Mutating a nanobody against a DUF1795 protein

A methionine at the end of a helix, flanked by a histidine and a tyrosine, marked the site addressed here on the DUF1795 domain-containing protein of Lachnospiraceae bacterium MD335. All structures and binding effects described below were computed, not measured.

Target sequence: MEVQAMENEWQRISCLGDQISLMLPFGWARPSDEVTEKKFPYHSKPQEIFADDSISRLMTFNMLEKQLQNQQVYPAIREIQKVIVHMYPESVREPARKIASGIGEAAYFSYITGGVKEDCGHIMFVVPVHEKMMLGSYHFPAAQLDGEREVFLEILQSMQIREAIEG

Starting nanobody (VHH) sequence: QVQLVESGGGLVRTGGSLRLSCAASGSLSNIVVTKWYRQAPGLQREWIATISSFGLTKYASSVEGRFTGSRENEETVYLYLNNLEPEDTAVYYCEVLDLDRDETYWGQGTQVTVSS

The predicted pose of the binder on its target:
């Protein structure tokens, strides 16, 4: 019965101009313009941003023009890892993994960086969408990594291509 | 051969702003990291910011909150300098690491001078 939103109910939402849809935990939304401009000043704003109410968990999505096929997801995420190793050489990183998403193959890895008040947890991921690379990131408190990985995997598995003519 | 050109430096009063540019004159791979450094007279070169080809950024504590890096396109990165102080006076350099090609390029620098 889908009559009333509950804390354990997830909601389906459109993403990246209706190119995909996905399930998000209840209470997540696009941050206000003011919050977004503060976090991503100038031309640094991701194409799509979702966060929980306190902005402690934040997920971003960007469609890149780079081509990406299902068999290329693992090499692609390994290239992203090179950037992270160079930017955050002291980060604690987990191995990259391939996994099925709701719309095909995906690949991801997680890492932890130091923060001002607490360490930050991260998951970076790639998914082919219309044979182009969708690059995503998920930020959260490092202490929550195991639980947030499960949240991420559920979101990833919920993805659907939108506006496709006969899938 | 890729060459980097920094621009946008100049003289500005305390509290002012500048936008520095790091532009490549040739082809780069898709996997690059741009780093900004500065060097005041008599001091060692100091790392201040890193911008990835995917928009990730990292800043030295001395400039965090005041400086912001932004990638304009595959060949050009900006560094926005806000709330400048006399201690920010230095020659600013960009360095591009092309991680796919395992090559490093750097420019000749652009002078930033902040007056009281």

Residues are numbered sequentially along each chain, not by an antibody scheme. In the starting model, that methionine, target Met87, lay against Thr50, Ser52 and Leu56 of the binder's CDR2. Binder Phe54 rested on target Ile80, Val83 and Leu135, while binder Val33, Lys35, Leu97 and Leu99 surrounded target His86. The nanobody framework leaned on target Tyr42. Each mutant was made from, and compared with, the best design so far, called the incumbent.

1. S52A/L97I left predicted affinity about the same, and the starting design stayed. Binder Ser52 had rested against target Met87 and binder Leu97 against target His86, but their replacements only grazed the helix. A new contact between binder Glu72 and target His43 may have offset the looser fit.

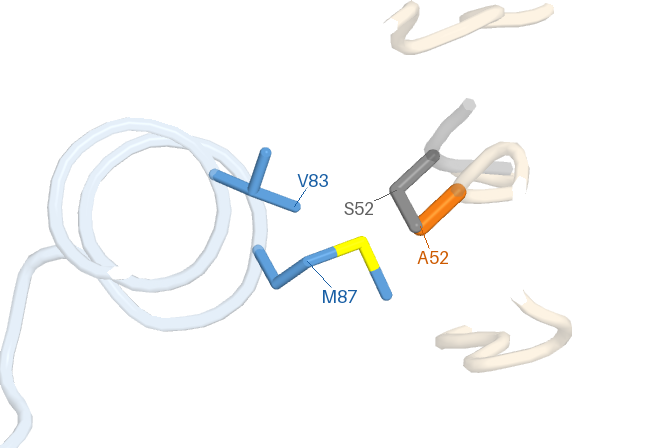
S52A beside target Val83 and Met87, with the old side chain gray, the new one orange and target residues blue. Each close-up shows one of several predicted models, with close polar atoms joined by dashes; the discussion ignores those that don't recur across predictions.

2. N30D/K58R came out ahead in the prediction and became the incumbent. Binder Asn30 had only brushed target Lys66, whereas aspartate lay against it and hydrogen-bonded to its backbone. Binder Arg58 kept the lysine's contact with target Tyr88, and added packing and a backbone hydrogen bond with target Met87 and a salt bridge to target Glu90. Arginine's broad guanidinium group can serve several partners at once, though either mutation could have supplied the gain.

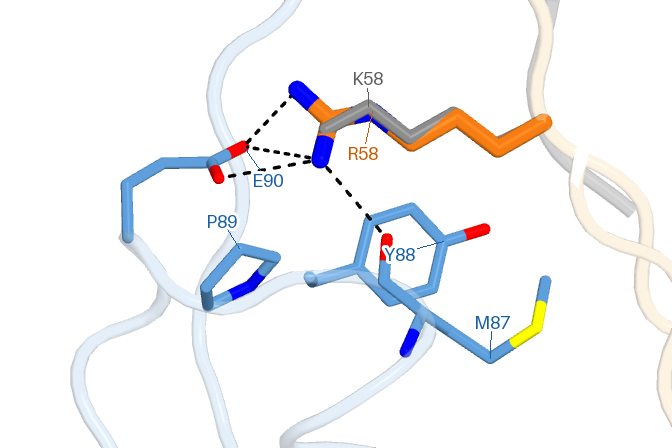
K58R with target Met87, Tyr88, Pro89 and Glu90.

3. With L97Q, predicted affinity decreased, and the mutant was dropped. The glutamine touched target His86, as leucine had, and even hydrogen-bonded to it. A partly buried amide must give up bonds to water, and the new bond may not have repaid that cost.

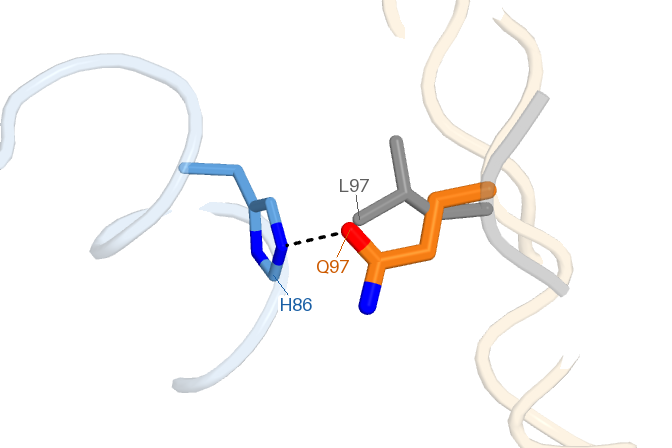
L97Q next to target His86.

4. R58T/D100Q finished about level in the prediction and was not kept. The short threonine retained packing on target Met87 but lost the arginine's other interactions. In the incumbent, binder Asp100 formed a salt bridge with target Lys66 while lying near the like-charged target Glu79; glutamine instead hydrogen-bonded to that glutamate. Relief of repulsion may have balanced the losses at binder position 58.

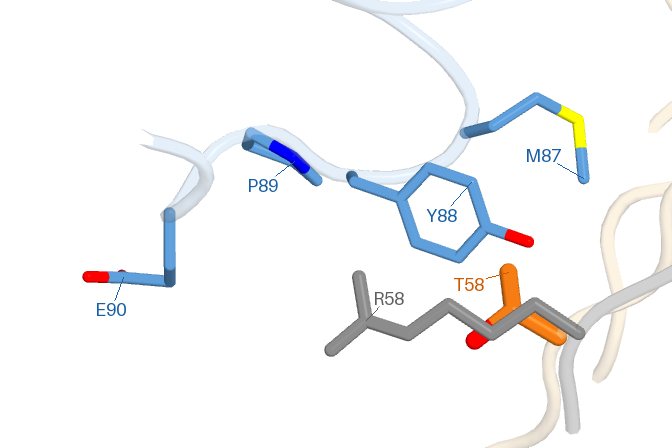
R58T near target Met87, Tyr88, Pro89 and Glu90.

5. Predicted affinity decreased sharply for R58W/L99E, which could not be placed reliably on the target. Tryptophan could not reproduce the arginine's salt bridge, and glutamate put a charge where binder Leu99 had covered target Lys82, Val83 and His86. Either change could have been responsible, and both were discarded.

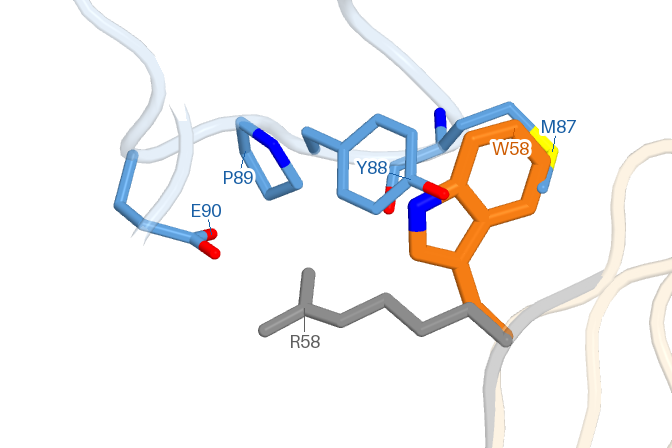
R58W laid onto the earlier design's pose, with target Met87, Tyr88, Pro89 and Glu90.

6. F54S/L56I came out far behind in the prediction, with no trustworthy bound arrangement. In the incumbent, binder Phe54 covered a hydrophobic patch of target Ile80, Val83, Met124 and Leu135, and binder Leu56 touched target Met87. Trading the ring for a small polar group was a plausible cause, although the isoleucine's share could not be separated.

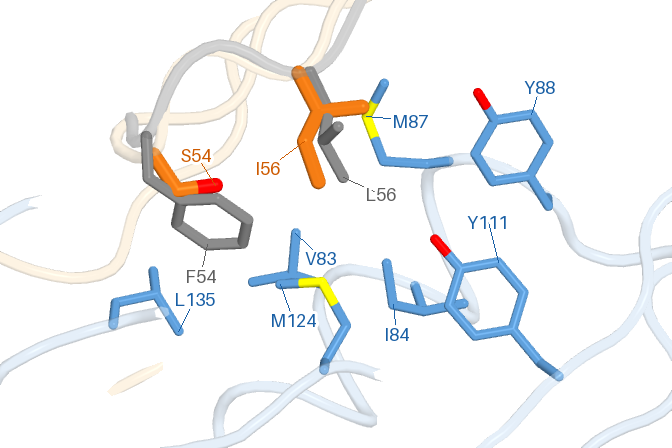
F54S/L56I among target Val83, Ile84, Met87, Tyr88, Tyr111, Met124 and Leu135.

7. F54D alone greatly decreased predicted affinity, so the phenylalanine stayed. Of the patch beneath the ring, aspartate reached only target Leu135. The result suggested that this nonpolar surface needed a large hydrophobic partner and offered a carboxylate little in exchange for its water.

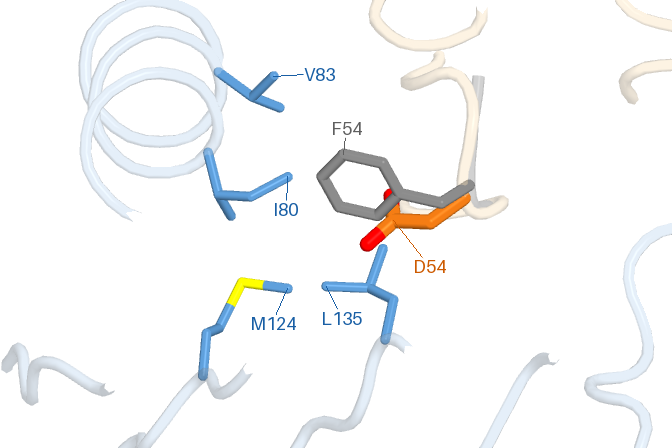
F54D with target Ile80, Val83, Met124 and Leu135.

8. The L99G mutant fell behind the incumbent in the prediction. Having no side chain, glycine gave up the leucine's packing on target Lys82, Val83 and His86. Binder Asp30 and Asp100 also lost their hold on target Lys66, perhaps because a more flexible CDR3 unsettled its surroundings.

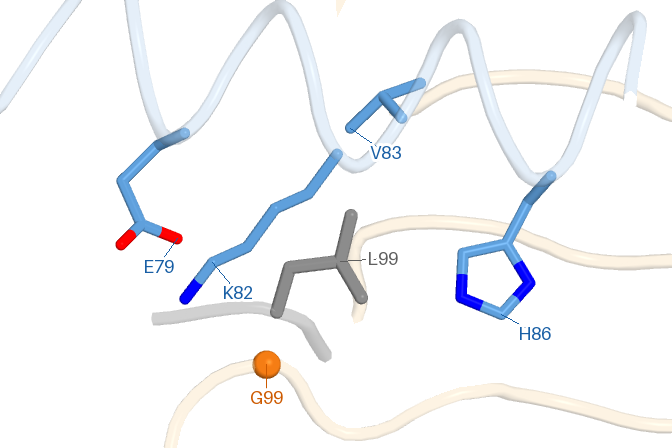
L99G opposite target Glu79, Lys82, Val83 and His86.

9. S52A/L97I, now added to N30D/K58R, increased predicted affinity and was carried forward. The contacts did not explain why. Binder Ala52 skimmed the helix much as the incumbent's serine had, and binder Ile97 took over the packing on target His86. Elsewhere, binder Glu72 met target His43, while binder Leu99 slipped off target His86. The same pair had been neutral in the starting design, so a mutation's effect can depend on its background.

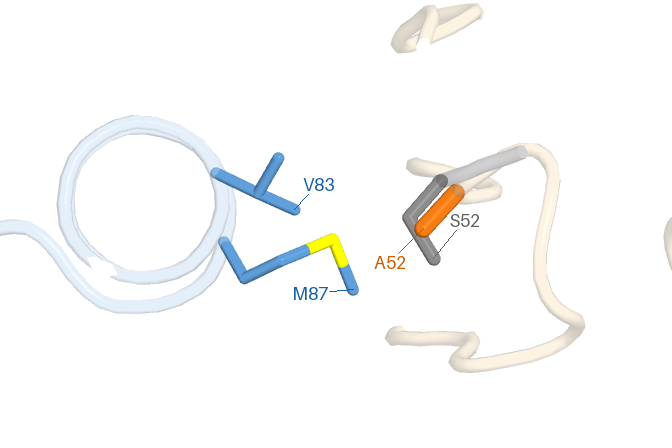
S52A alongside target Val83 and Met87.

10. Reverting two positions with R58K/I97L decreased predicted affinity, and the incumbent stood. Lysine made the same kinds of contact as arginine, and leucine still touched target His86. However, binder Leu56 parted from target Met87, and binder Ser70 from target Tyr42. Small differences in shape may have altered the fit at a distance, though neither reversion was tested alone.

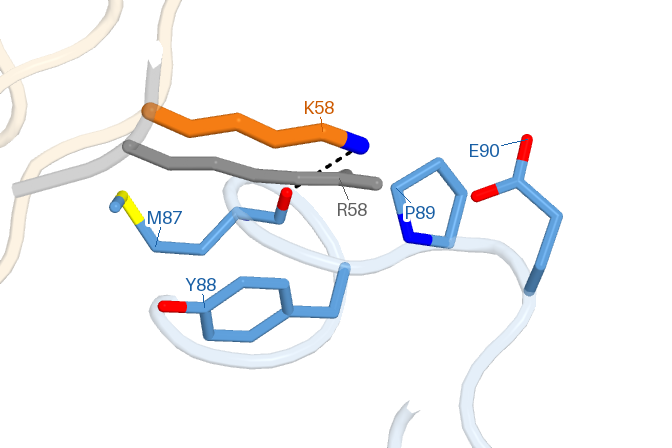
R58K with target Met87, Tyr88, Pro89 and Glu90.

11. D30H/I31K came out behind in the prediction and was set aside. Histidine lost the aspartate's contacts with target Lys66. Lysine formed a salt bridge to target Glu79 but abandoned the isoleucine's hydrophobic partners, target Leu64, Ile80 and Met133. The nanobody shifted, and its Phe54 moved off target Met124 and Leu135 onto Met133. The new charge pair apparently did not make up for these losses.

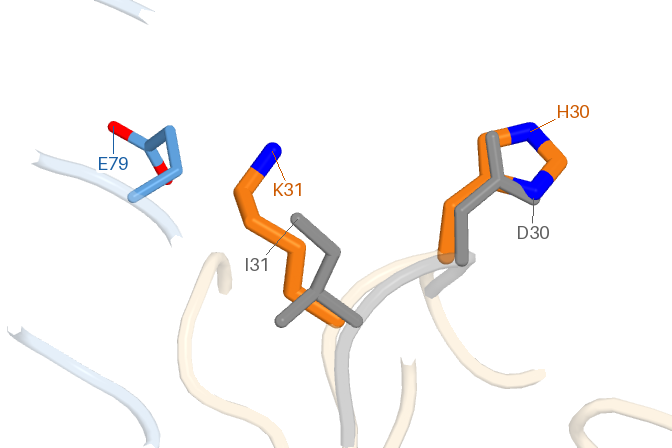
D30H/I31K near target Glu79, with the old binder laid onto the new pose.

12. Predicted affinity decreased with D100I, which was rejected. Isoleucine removed the repulsion from target Glu79 but also the salt bridge to target Lys66, and it scarcely reached either residue. A branched hydrocarbon probably suited this charged neighborhood poorly.

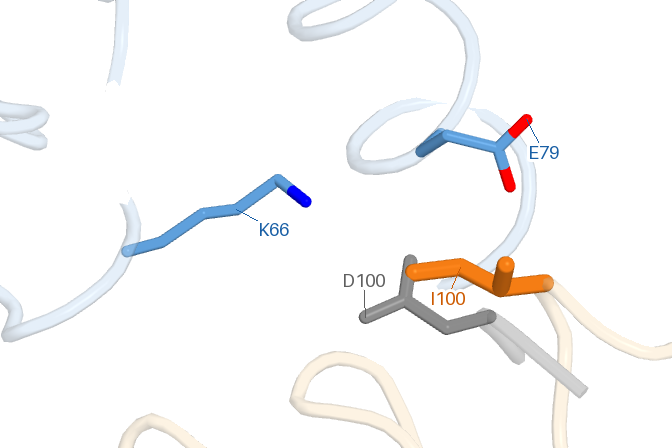
D100I with target Lys66 and Glu79.

13. L56Q/R58W fell far behind the incumbent in the prediction. Binder Gln56 lost the leucine's packing on target Met87. Binder Trp58 lay against target Val83, Met87 and Tyr88 and hydrogen-bonded to the tyrosine, but the arginine's backbone bond and salt bridge were gone. The nanobody also moved, separating its Ser70 from target Tyr42. The bulky ring, the polar amide or both may have displaced it.

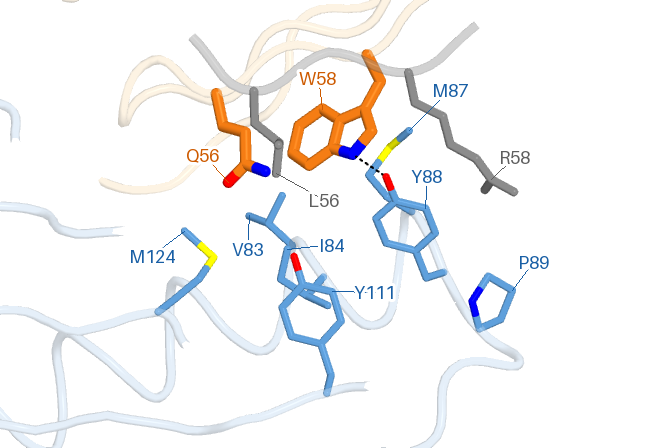
L56Q/R58W among target Val83, Ile84, Met87, Tyr88, Pro89, Tyr111 and Met124.

14. D100E made no clear difference to predicted affinity, so aspartate remained. The longer acid kept the salt bridge to target Lys66 and no longer sat close to target Glu79. Binder Leu99 regained target His86 while binder Ser70 lost target Tyr42, and these changes seemed to cancel.

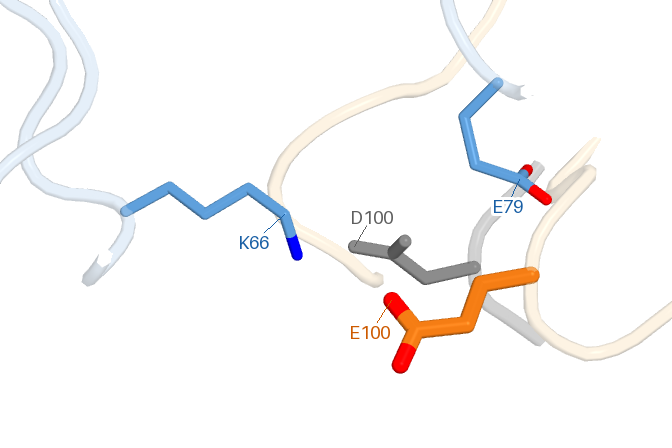
D100E beside target Lys66 and Glu79.

15. The charge reversal D100K increased predicted affinity, giving a new incumbent. Lysine ended the repulsion from target Glu79, yet replaced the salt bridge to target Lys66 with an encounter between like charges. Binder Asp30 now paired with that target lysine's charge, in place of its earlier packing and backbone bond. Binder Lys35 bonded to the backbone of target His86 and binder Phe54 reached target Met133, although binder Thr50 drew back from target Met87. The gain may have come from this wider rearrangement, since the new lysine's own contacts did not account for it.

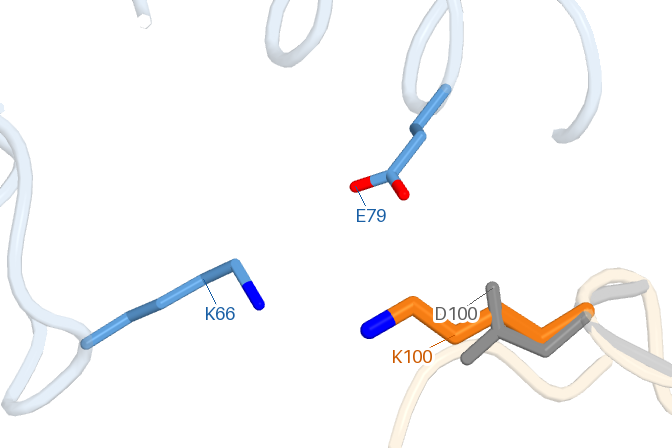
D100K near target Lys66 and Glu79, with the old binder laid onto the new pose.

16. R101K roughly tied with the incumbent in the prediction and was not adopted. Neither side chain made lasting contact with the target, and the charge was unchanged, so the interface presumably had little to respond to.

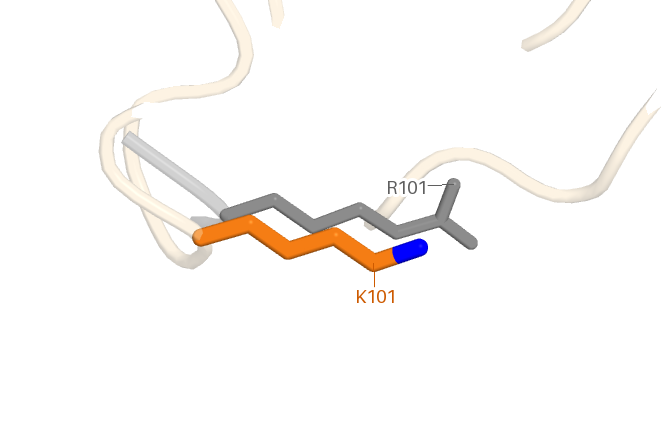
R101K, with no target residue near enough to be drawn.

17. For T50G/R58M, predicted affinity decreased steeply. Methionine still lay against target Met87 and Tyr88 but supplied neither the backbone hydrogen bond nor the salt bridge to target Glu90. Binder position 50 hardly touched the target before or after, though glycine may have loosened the strand leading into CDR2. Binder Phe54 also lost target Met133. The two mutations' effects could not be told apart.

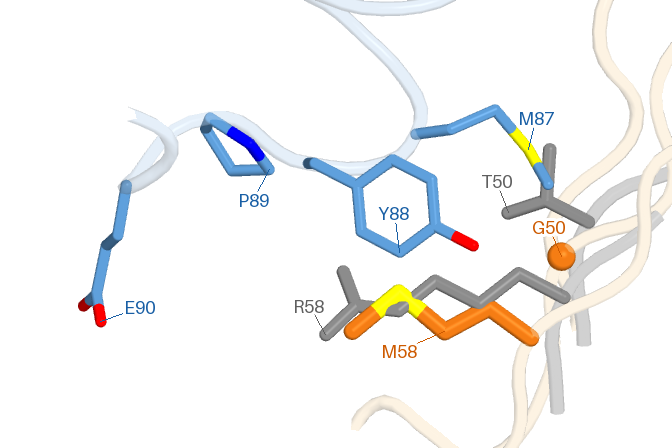
T50G/R58M with target Met87, Tyr88, Pro89 and Glu90.

The best design overall was mutant 15, carrying N30D/S52A/K58R/L97I/D100K. It came out far ahead of the starting nanobody in the prediction, and its interface was modelled with confidence.

Final sequence: QVQLVESGGGLVRTGGSLRLSCAASGSLSDIVVTKWYRQAPGLQREWIATIASFGLTRYASSVEGRFTGSRENEETVYLYLNNLEPEDTAVYYCEVIDLKRDETYWGQGTQVTVSS

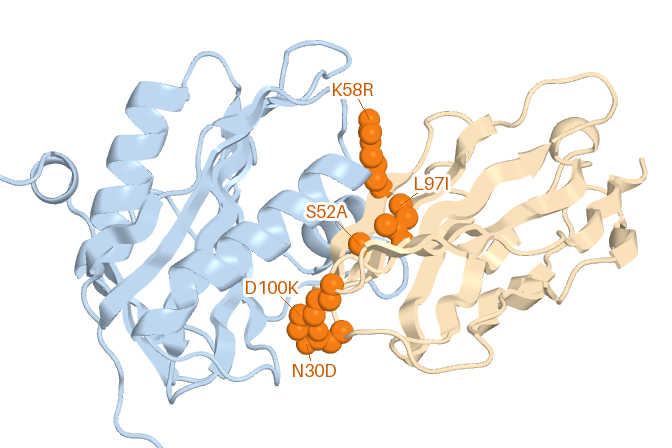
The whole final complex, with the target pale blue, the binder pale orange and side chains that differ from the start as orange spheres.

The predictions favored a binder that covered the target helix with hydrophobic side chains: an aromatic Phe54 against target Ile80, Val83 and Met133, Leu99 along target Lys82, Val83 and His86, and a nonpolar residue at binder position 97 beside that histidine. The best design also kept Leu56 on target Met87 and its framework on target Tyr42, and it paired Ile97 with Ala52.

Around this core, the favored design placed Arg58 against the target's Met87 backbone, Tyr88 and Glu90, and Asp30 against target Lys66, although neither position was changed alone. At binder position 100, lysine was preferred to an acid, and isoleucine fared poorly. The predictions argued against small or polar replacements in the hydrophobic core, against combinations that put tryptophan or methionine at binder position 58, and against sacrificing a nonpolar side chain merely to gain a hydrogen bond or salt bridge.